Scientist: The target is DnaJ homolog subfamily C member 24 isoform X2 from Percomorphaceae, possibly just one domain of it.

Target sequence: MCEAAEQDLYAVLGASPSDTVQQLRHRYQRLALQYHPDRLGGQCSSEAESGVKKFLEVDAAWRILSDQNTRRQYDLQRRATSAGLASRLHSLSGGHDLEPR

Starting minibinder: MLESLRAMVRVMEEIEDRTKNRLLKRVILRTIRRVAKINVRRVRRLKKSGAGDPEEVERLLKMIDDLEREVDRKLEEADQ

Here is the predicted structure of the unmutated complex.
């Protein structure tokens, strides 16, 4: 991993920021089952390490996004980082005409 | 089990480098703690059943104890 740009938690789950908690739960359950430490038994050390890392990332994403308070905090941080700040308040992308293609 | 525990120790030791987000750090640490508690129960079951190598079982129990202690310490630092 060369860039620590704080992986998008929705991308970790293969999900959308608009997904409901139920949709997020289903994605989490599939990934957690796939990477569960119990499923990593009998594998070589490098595969076990990679799987545990993935499991921890997936589980962390779920726990943040499944709680209303932490999800809201994360969404606010995410929006502030990507969208710029209040300076875009009124401009709202110039009336939403952003389809040059 | 042993390889997954070693991997969790590495993630815990590298937690400051892996994420700058304090919320994410705490959540990852709490998950490691939860998994450690589950694994302690599993290793104790192996010890009681006699299915595992006694020396390996004791090594696993110590590794898990050390992991839990370090995770708790890091969580206390993160909660300040």
């Amino acid at each position: 991993m060369c860039e620590a740009a704080e992986q998008d938690l929705y991308a970790v789950l293969g999900a959308s920021p608009s997904d409901t908690v139920q949709q997020l739960r289903h994605r989490y359950q599939r990934l957690a089952l796939q990477y569960h430490p119990d499923r990593l038994g009998g594998q070589c050390s490098s595969e076990a390490e990679s799987g545990v890392k993935k499991f921890l990332e997936v589980d962390a994403a779920w726990r943040i996004l499944s709680d209303q308070n932490t999800r809201r905090q994360y969404d606010l941080q995410r929006r502030a980082t990507s969208a710029g700040l209040a300076s875009r308040l009124h401009s709202l992308s110039g009336g939403h005409d952003l389809e040059p293609r | 089990m042993l390889e997954s525990l070693r991997a969790m120790v590495r993630v815990m030791e590298e937690i400051e480098d892996r994420t700058k987000n304090r919320l994410l750090k705490r959540v990852i640490l709490r998950t490691i703690r939860r998994v450690a508690k589950i694994n302690v129960r599993r290793v104790r079951r192996l010890k009681k059943s006699g299915a595992g190598d006694p020396e390996e079982v004791e090594r696993l129990l110590k590794m898990i104890d050390d992991l839990e202690r370090e995770v708790d310490r890091k969580l206390e630092e993160a909660d300040q």

All structures and outcomes here come from computation rather than experiment.

The first step is S4L+R34Y. Binder Ser4 grazes target Pro37 and Val52, while Arg34 forms a salt bridge with target Asp59, near the like-charged Arg63. Is the variant predicted to bind worse than our reference, the starting design?

Colleague: Yes, far worse, and it has no reliable placement on the target. Losing the salt bridge may matter, but the two mutations cannot be separated.

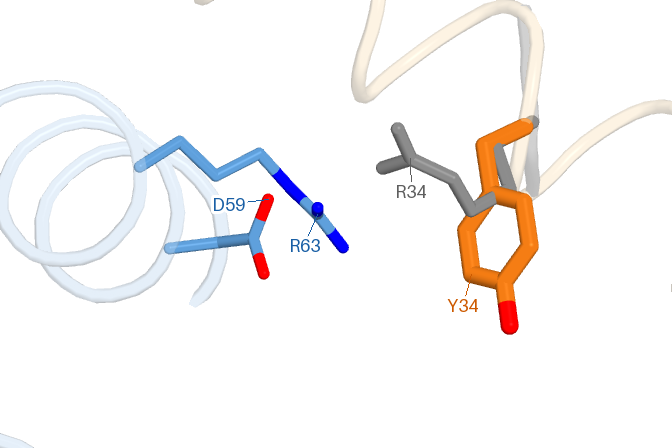
R34Y overlaid on the earlier pose near target Asp59 and Arg63, with the old side chain gray, the new one orange and target residues blue. Dashes in these pictures mark polar contacts in a single prediction; the discussion ignores those that don't recur across predictions.

Scientist: Binder Leu23 touches target Ile64 and Thr70, Leu24 touches target Ile64, and Val27 meets target Ala60, Arg63 and Ile64. How does L23H+L24W+V27L affect recognition?

Colleague: Predicted recognition suffers greatly, leaving no trustworthy contacts to inspect. Perhaps this patch cannot take the added bulk or the polar histidine.

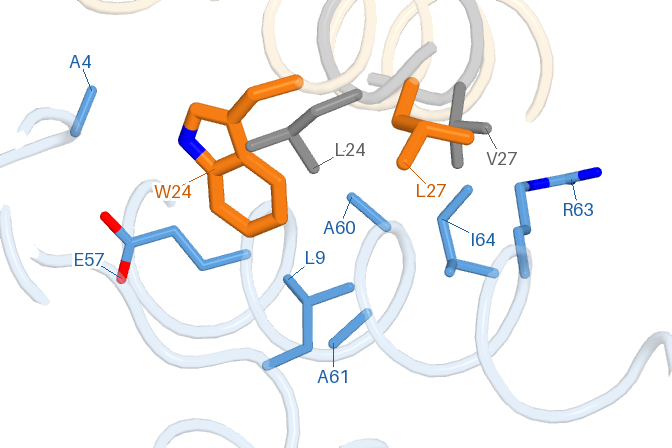
L24W and V27L with target Leu9, Ala60, Arg63 and Ile64.

Scientist: Binder Thr19 brushes target Glu6. Thr31 rests on target Leu56 and hydrogen-bonds to Asp59, the partner of binder Arg34. Is T19V+T31A+R34F an improvement or a regression?

Colleague: A large predicted regression, with no clear binding mode. Neither alanine nor phenylalanine offers target Asp59 a polar side chain, which is a plausible cause.

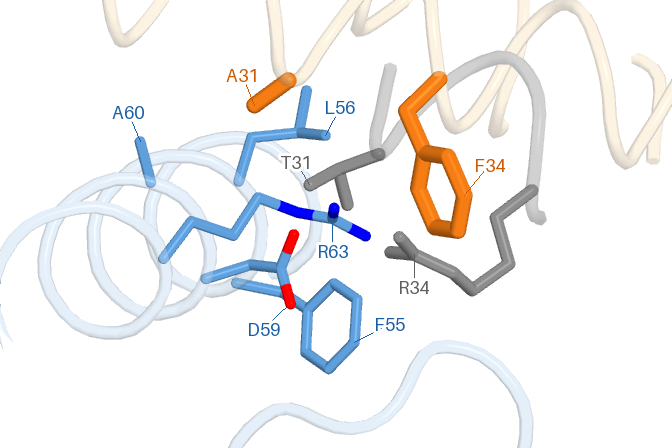
T31A and R34F with target Phe55, Leu56, Asp59 and Arg63.

Scientist: Asn21 in the binder's loop hydrogen-bonds to target Gln77, and Ile28 in its second helix touches target Ala60. Does N21G+I28L bind worse than the reference?

Colleague: Yes, it is predicted to be worse. Binder Leu28 reaches target Leu56 as well as Ala60, but Gly21 has no lasting contact and binder Arg10 loses its salt bridge to target Glu49. The polar losses may outweigh the added packing.

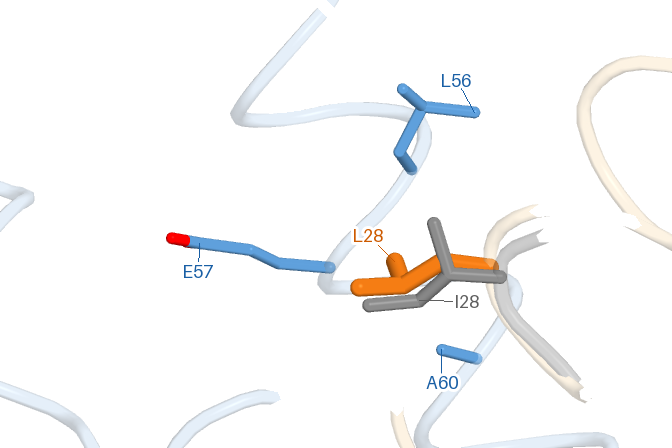
I28L with target Leu56, Glu57 and Ala60.

Scientist: In the binder's second helix, Leu24 touches target Ile64, Val27 meets target Ala60, Arg63 and Ile64, and Ile38 has no regular partner. What does L24R+V27P+I38W do to recognition?

Colleague: Predicted recognition improves, making this the reference. Binder Arg24 hydrogen-bonds to the backbone of target Gln7 and lies against Leu9 and Ile64. Binder Pro27 keeps valine's partners, and Trp38 covers target His36, Pro37 and Phe55. The binder shifts, gaining a bond from its Ser4 to the target's Gln43 backbone and losing its Arg10 salt bridge.

Arginine's long stem and polar tip, together with tryptophan's broad ring, may anchor the helix at separate points, though no single mutation can be credited.

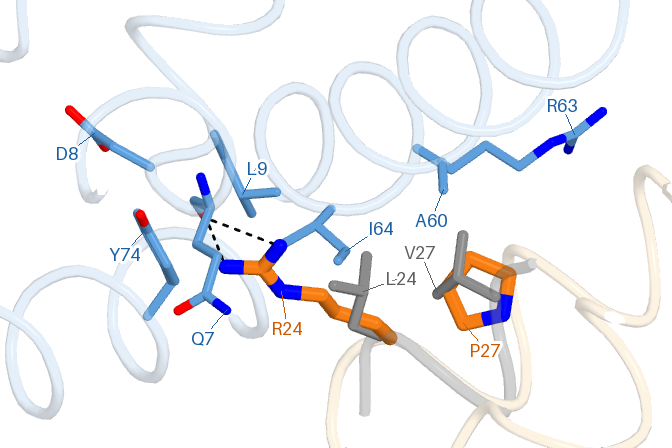
L24R and V27P with target Gln7, Leu9, Ala60, Arg63 and Ile64.

Scientist: Besides that bond, binder Ser4 touches target Gly41. Binder Arg42 hydrogen-bonds to the backbone of target Pro37 and touches Asp38. Is S4M+R42K a gain or a loss for binding?

Colleague: A large predicted loss. The pose shifts, with binder Met4 against target Pro37 and Val52, and binder Lys42 forming a salt bridge to target Asp38. Both bonds to the target's backbone disappear, and they may have helped position the binder.

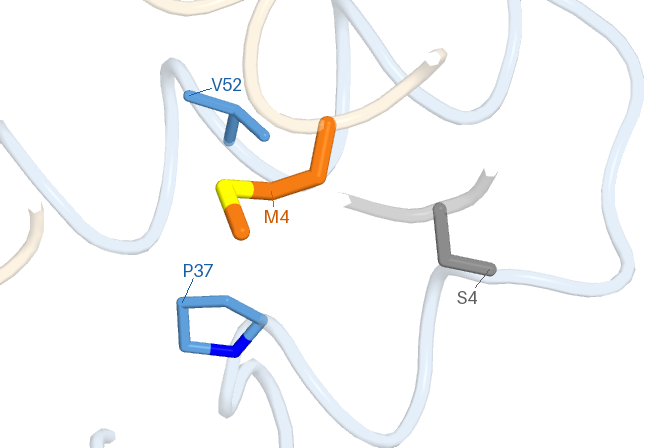
S4M near target Pro37 and Val52, with the old binder overlaid on the new pose.

Scientist: S4H+I28L replaces the same serine, plus binder Ile28, which now only skims target Ala60. Is binding worse?

Colleague: Yes, in the prediction. Binder His4 keeps the bond to target Gln43 and adds Cys44, Ser45 and Ala48, while binder Leu28 meets target Leu56 and Ala60. Binder Ala7 and Ile15 each lose some packing, but the contacts do not clearly explain the decline.

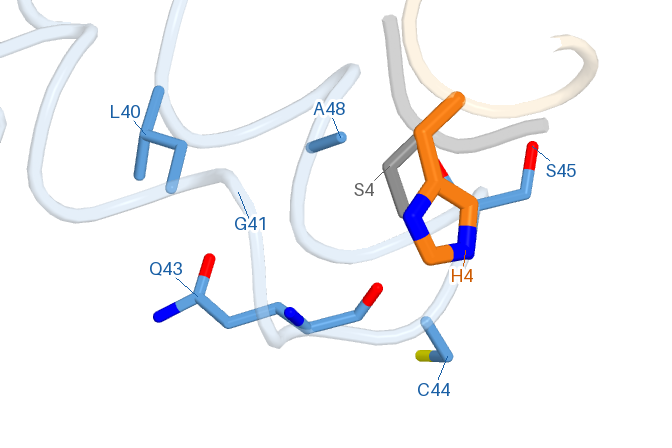
S4H with target Gly41, Gln43, Cys44, Ser45 and Ala48.

Scientist: Binder Arg24 engages target Gln7, Leu9 and Ile64, and Arg34 pairs with target Asp59. Can you explain how R24Q+R34F affects recognition?

Colleague: Modelled recognition suffers. Binder Gln24 retains only target Ile64, and Phe34 leans on target Phe55. That aromatic contact probably cannot repay the lost hydrogen bond and salt bridge.

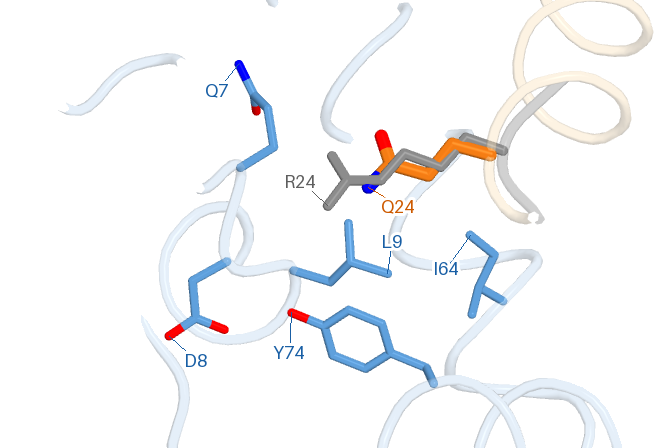
R24Q with target Gln7, Leu9 and Ile64.

Scientist: Binder Ile15 touches target Lys53 and Leu56. Thr31 sits against target Phe55 and Leu56 and hydrogen-bonds to Asp59 and Arg63. Is I15E+T31P an improvement or a regression?

Colleague: A severe predicted regression, with no credible pose. Proline lacks threonine's hydroxyl and may distort the helix, while glutamate puts a charge beside the target's leucine.

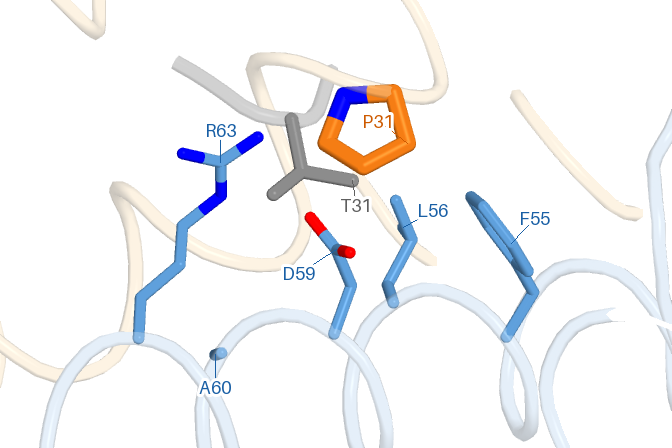
T31P overlaid on the earlier pose near target Phe55, Leu56, Asp59 and Arg63.

Scientist: I15V+T31G+V35I changes those same residues, plus binder Val35, which touches target Pro37 and Phe55. Does it bind worse than the reference?

Colleague: Yes, predicted binding is far worse. Binder Ile35 adds target Leu56, but Val15 loses contact and Gly31 only grazes target Leu56 and Asp59. The smaller residues likely leave gaps, and glycine may loosen the helix.

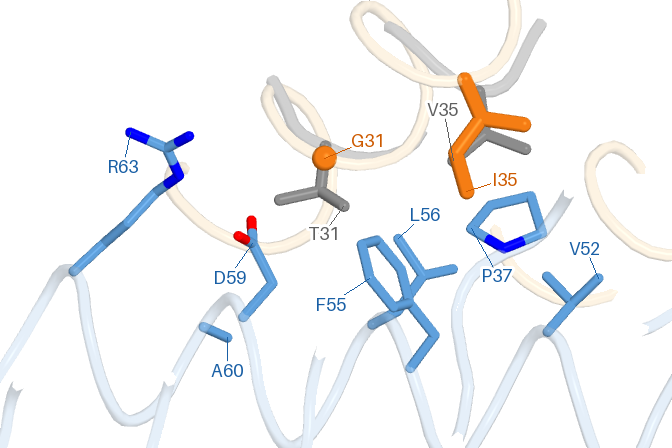
T31G and V35I with target Pro37, Phe55, Leu56 and Asp59.

Scientist: Binder Ser4 and Arg24 bond to the target's backbone, and Trp38 covers target His36, Pro37 and Phe55. How does recognition respond to S4N+R24L+W38M?

Colleague: It is predicted to suffer badly. Binder Asn4 bonds to the backbone of target Pro37 instead of Gln43, Leu24 keeps only target Leu9, and Met38 finds no stable partner. Methionine may be a poor substitute for a flat ring, though all three sites change together.

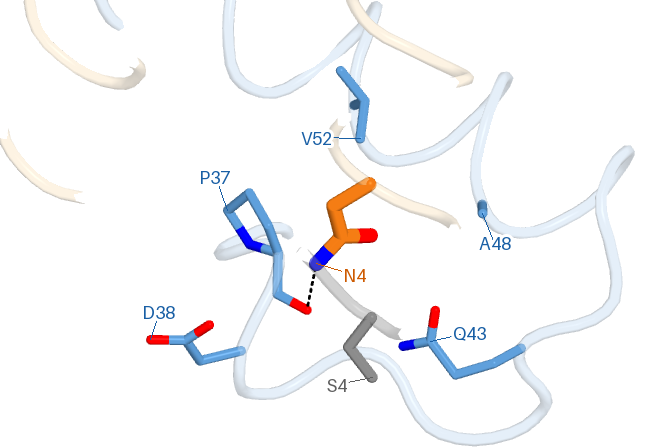
S4N near target Pro37, Gln43 and Val52, with the old binder overlaid on the new pose.

Scientist: Binder Ser4 and Arg42 bond to target Gln43 and Pro37 respectively, and Pro27 lies on target Ala60, Arg63 and Ile64. Is S4M+P27L+R42F an advance or a setback?

Colleague: A major predicted setback, and the binder's placement becomes uncertain. Methionine and phenylalanine side chains cannot replace those hydrogen bonds, and leucine may crowd the target helix.

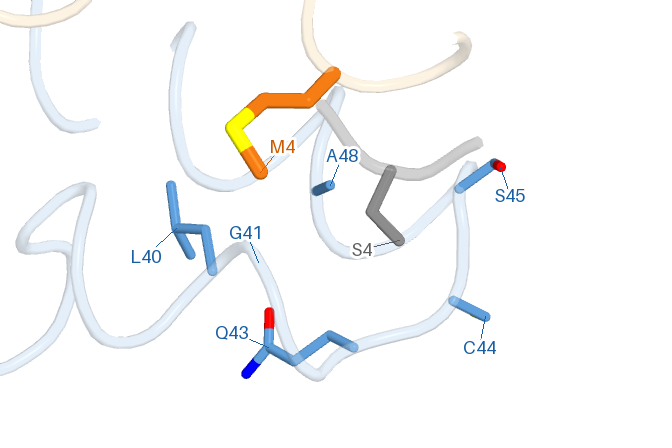
S4M overlaid on the earlier pose near target Gly41, Gln43 and Ser45.

Scientist: Binder Leu23 touches target Ile64, Thr70, Gln73 and Tyr74, Arg24 bonds to target Gln7, and Trp38 covers the patch around target Pro37. Is L23I+R24H+W38R worse at binding?

Colleague: Yes, much worse by prediction, with no dependable complex. Histidine may lack arginine's reach, and a flexible, charged side chain may suit tryptophan's patch poorly.

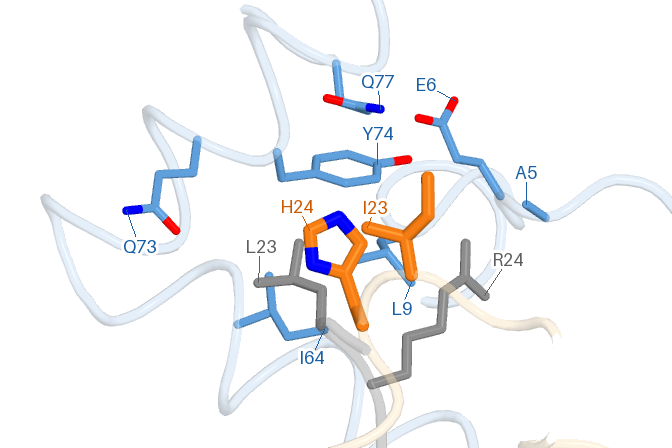
R24H and L23I with target Glu6, Leu9, Ile64, Gln73 and Tyr74.

Scientist: Binder Met1 touches target Gly41, and Ile28 just reaches target Ala60. What is the effect of M1G+I28M on recognition?

Colleague: Predicted recognition improves, and both mutations join the reference. Binder Gly1 forms a backbone-to-backbone hydrogen bond with target Gly41, and Met28 settles on target Leu56 and Ala60. Leucine at 28 reached the same partners in variants that fared worse, so that packing alone is no explanation. Methionine's unbranched shape, the new bond or both may help.

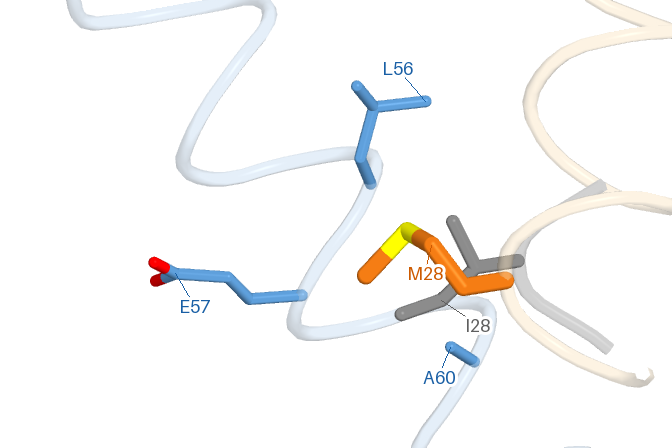
I28M with target Leu56, Glu57 and Ala60.

Scientist: Binder Asn21 now hydrogen-bonds to target Glu6, while Thr31 and Arg34 both engage target Asp59. Is N21E+T31P+R34F an improvement or a regression?

Colleague: A large computed regression, without a convincing pose. Target Asp59 would lose both polar partners, and the new glutamate may repel target Glu6.

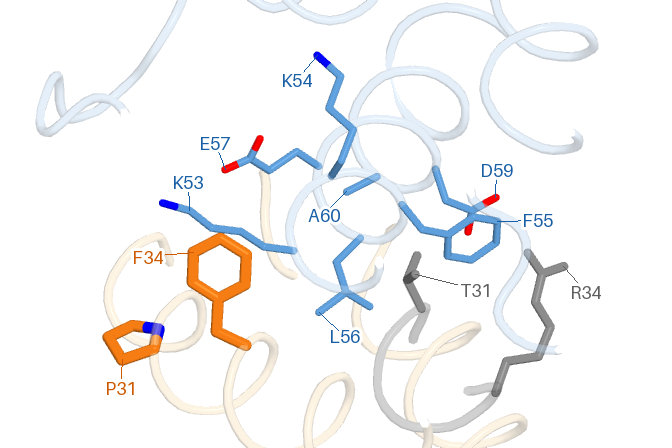
T31P and R34F overlaid on the earlier pose near target Phe55, Leu56 and Asp59.

Scientist: N21E+T31P replaces the same partners of target Glu6 and Asp59 but keeps binder Arg34. Is it worse than the reference?

Colleague: Yes, predicted binding is far worse, again with no settled placement. These two mutations are enough to do the damage without R34F.

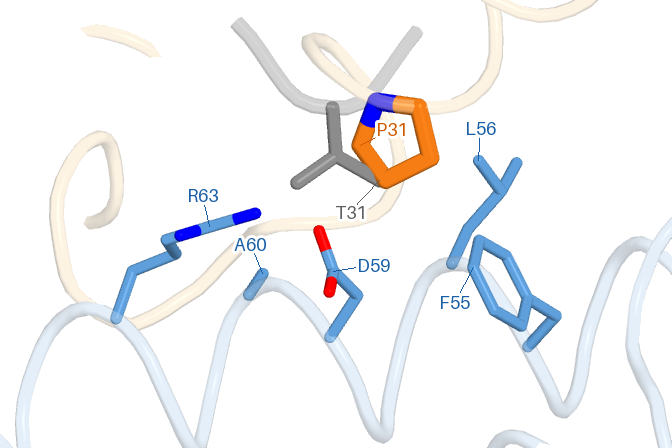
T31P overlaid on the earlier pose near target Leu56, Asp59 and Ala60.

Scientist: Binder Val11 touches target Glu49, Val52 and Lys53, Leu23 touches target Ile64, Gln73 and Tyr74, and Thr31 meets target Leu56 and Asp59. How does V11N+L23I+T31F affect recognition?

Colleague: Predicted recognition falls sharply, and no reliable arrangement emerges. Phenylalanine may be too large for threonine's site, while asparagine gives up a hydrophobic surface.

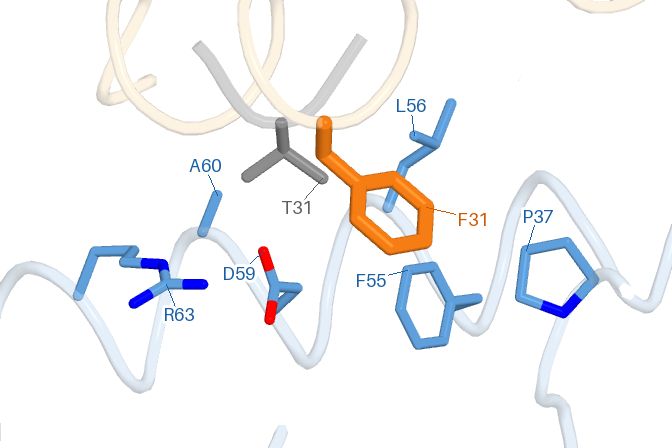
T31F overlaid on the earlier pose near target Phe55, Leu56 and Asp59.

Scientist: Neither binder Val9 nor Arg30 consistently touches the target. Is V9L+R30Q a gain or a loss?

Colleague: Neither; predicted binding is on par, so the reference stays. Binder Leu9 remains out of contact, and Gln30 touches target Arg63. Gains and losses elsewhere may roughly cancel.

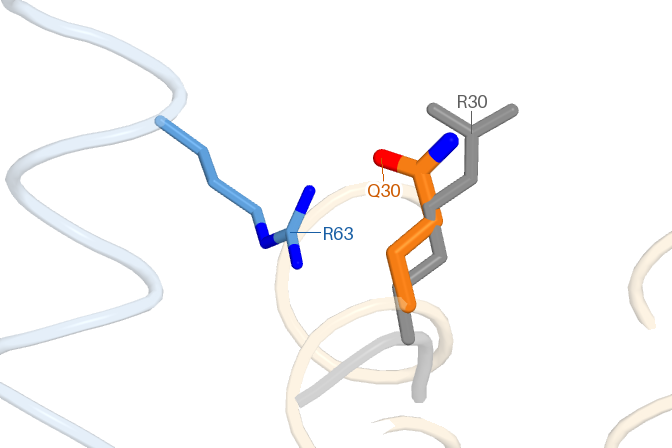
R30Q with target Arg63.

Scientist: Binder Met12 lightly contacts target Val52 and Leu56, and Thr31 sits on target Leu56 and bonds to Asp59. Does M12A+T31P bind worse?

Colleague: Yes, it is expected to be far worse and cannot be placed reliably. Every variant with Pro31 fares this way, although that mutation never appears alone. Proline is probably easier to accommodate at binder position 27, near the helix's start, than a turn further in.

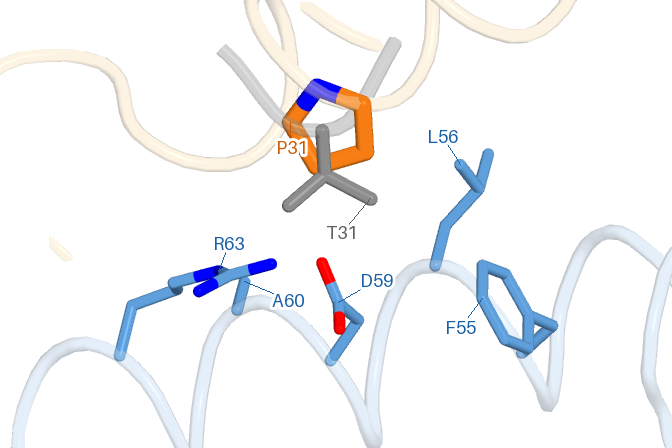
T31P overlaid on the earlier pose near target Leu56, Asp59 and Arg63.

Scientist: Which design comes out best overall?

Colleague: The one carrying M1G+L24R+V27P+I28M+I38W. It has a confidently modelled interface and is predicted to bind far better than the start.

Final sequence: GLESLRAMVRVMEEIEDRTKNRLRKRPMLRTIRRVAKWNVRRVRRLKKSGAGDPEEVERLLKMIDDLEREVDRKLEEADQ

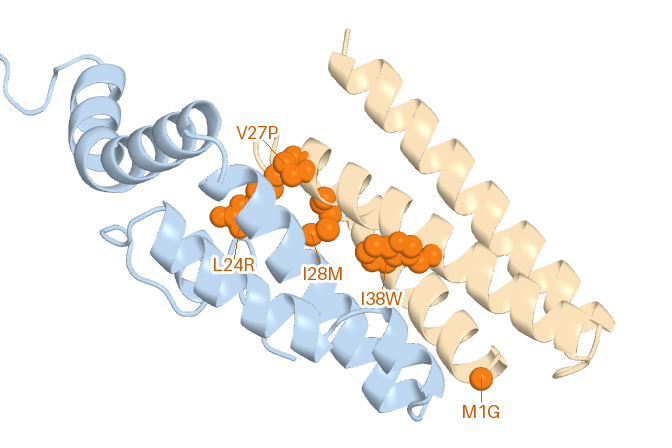
The final complex, with the target pale blue, the binder pale orange and side chains that differ from the start as orange spheres.

Scientist: What does this target want from a binder?

Colleague: The mutations come in groups, so individual preferences are inferences. The predictions favor a second helix with small, polar Thr31 and positive Arg34 engaging target Asp59, surrounded by hydrophobic Met28, Ile32 and Val35 on target Leu56. Near that helix's start, they favor Leu23 and compact Pro27 against target Ile64, plus a long Arg24 that bonds to the target's Gln7 backbone and, in the final design, pairs with its Glu6. Further along, they favor aromatic Trp38 over target His36, Pro37 and Phe55, and Arg42 beside target Asp38.

At the binder's N-terminus, they favor small Gly1 and Ser4 bonding to the backbone of target Gly41 and Gln43, followed by hydrophobic Met8 and Val11 around target Val52.

They disfavor combinations that replace binder Thr31, especially with proline, enlarge Ser4, put leucine at 27 or an aromatic ring at 34, or give up Arg24, Trp38 or Arg42. Extra packing generally does not appear to compensate for lost polar anchors.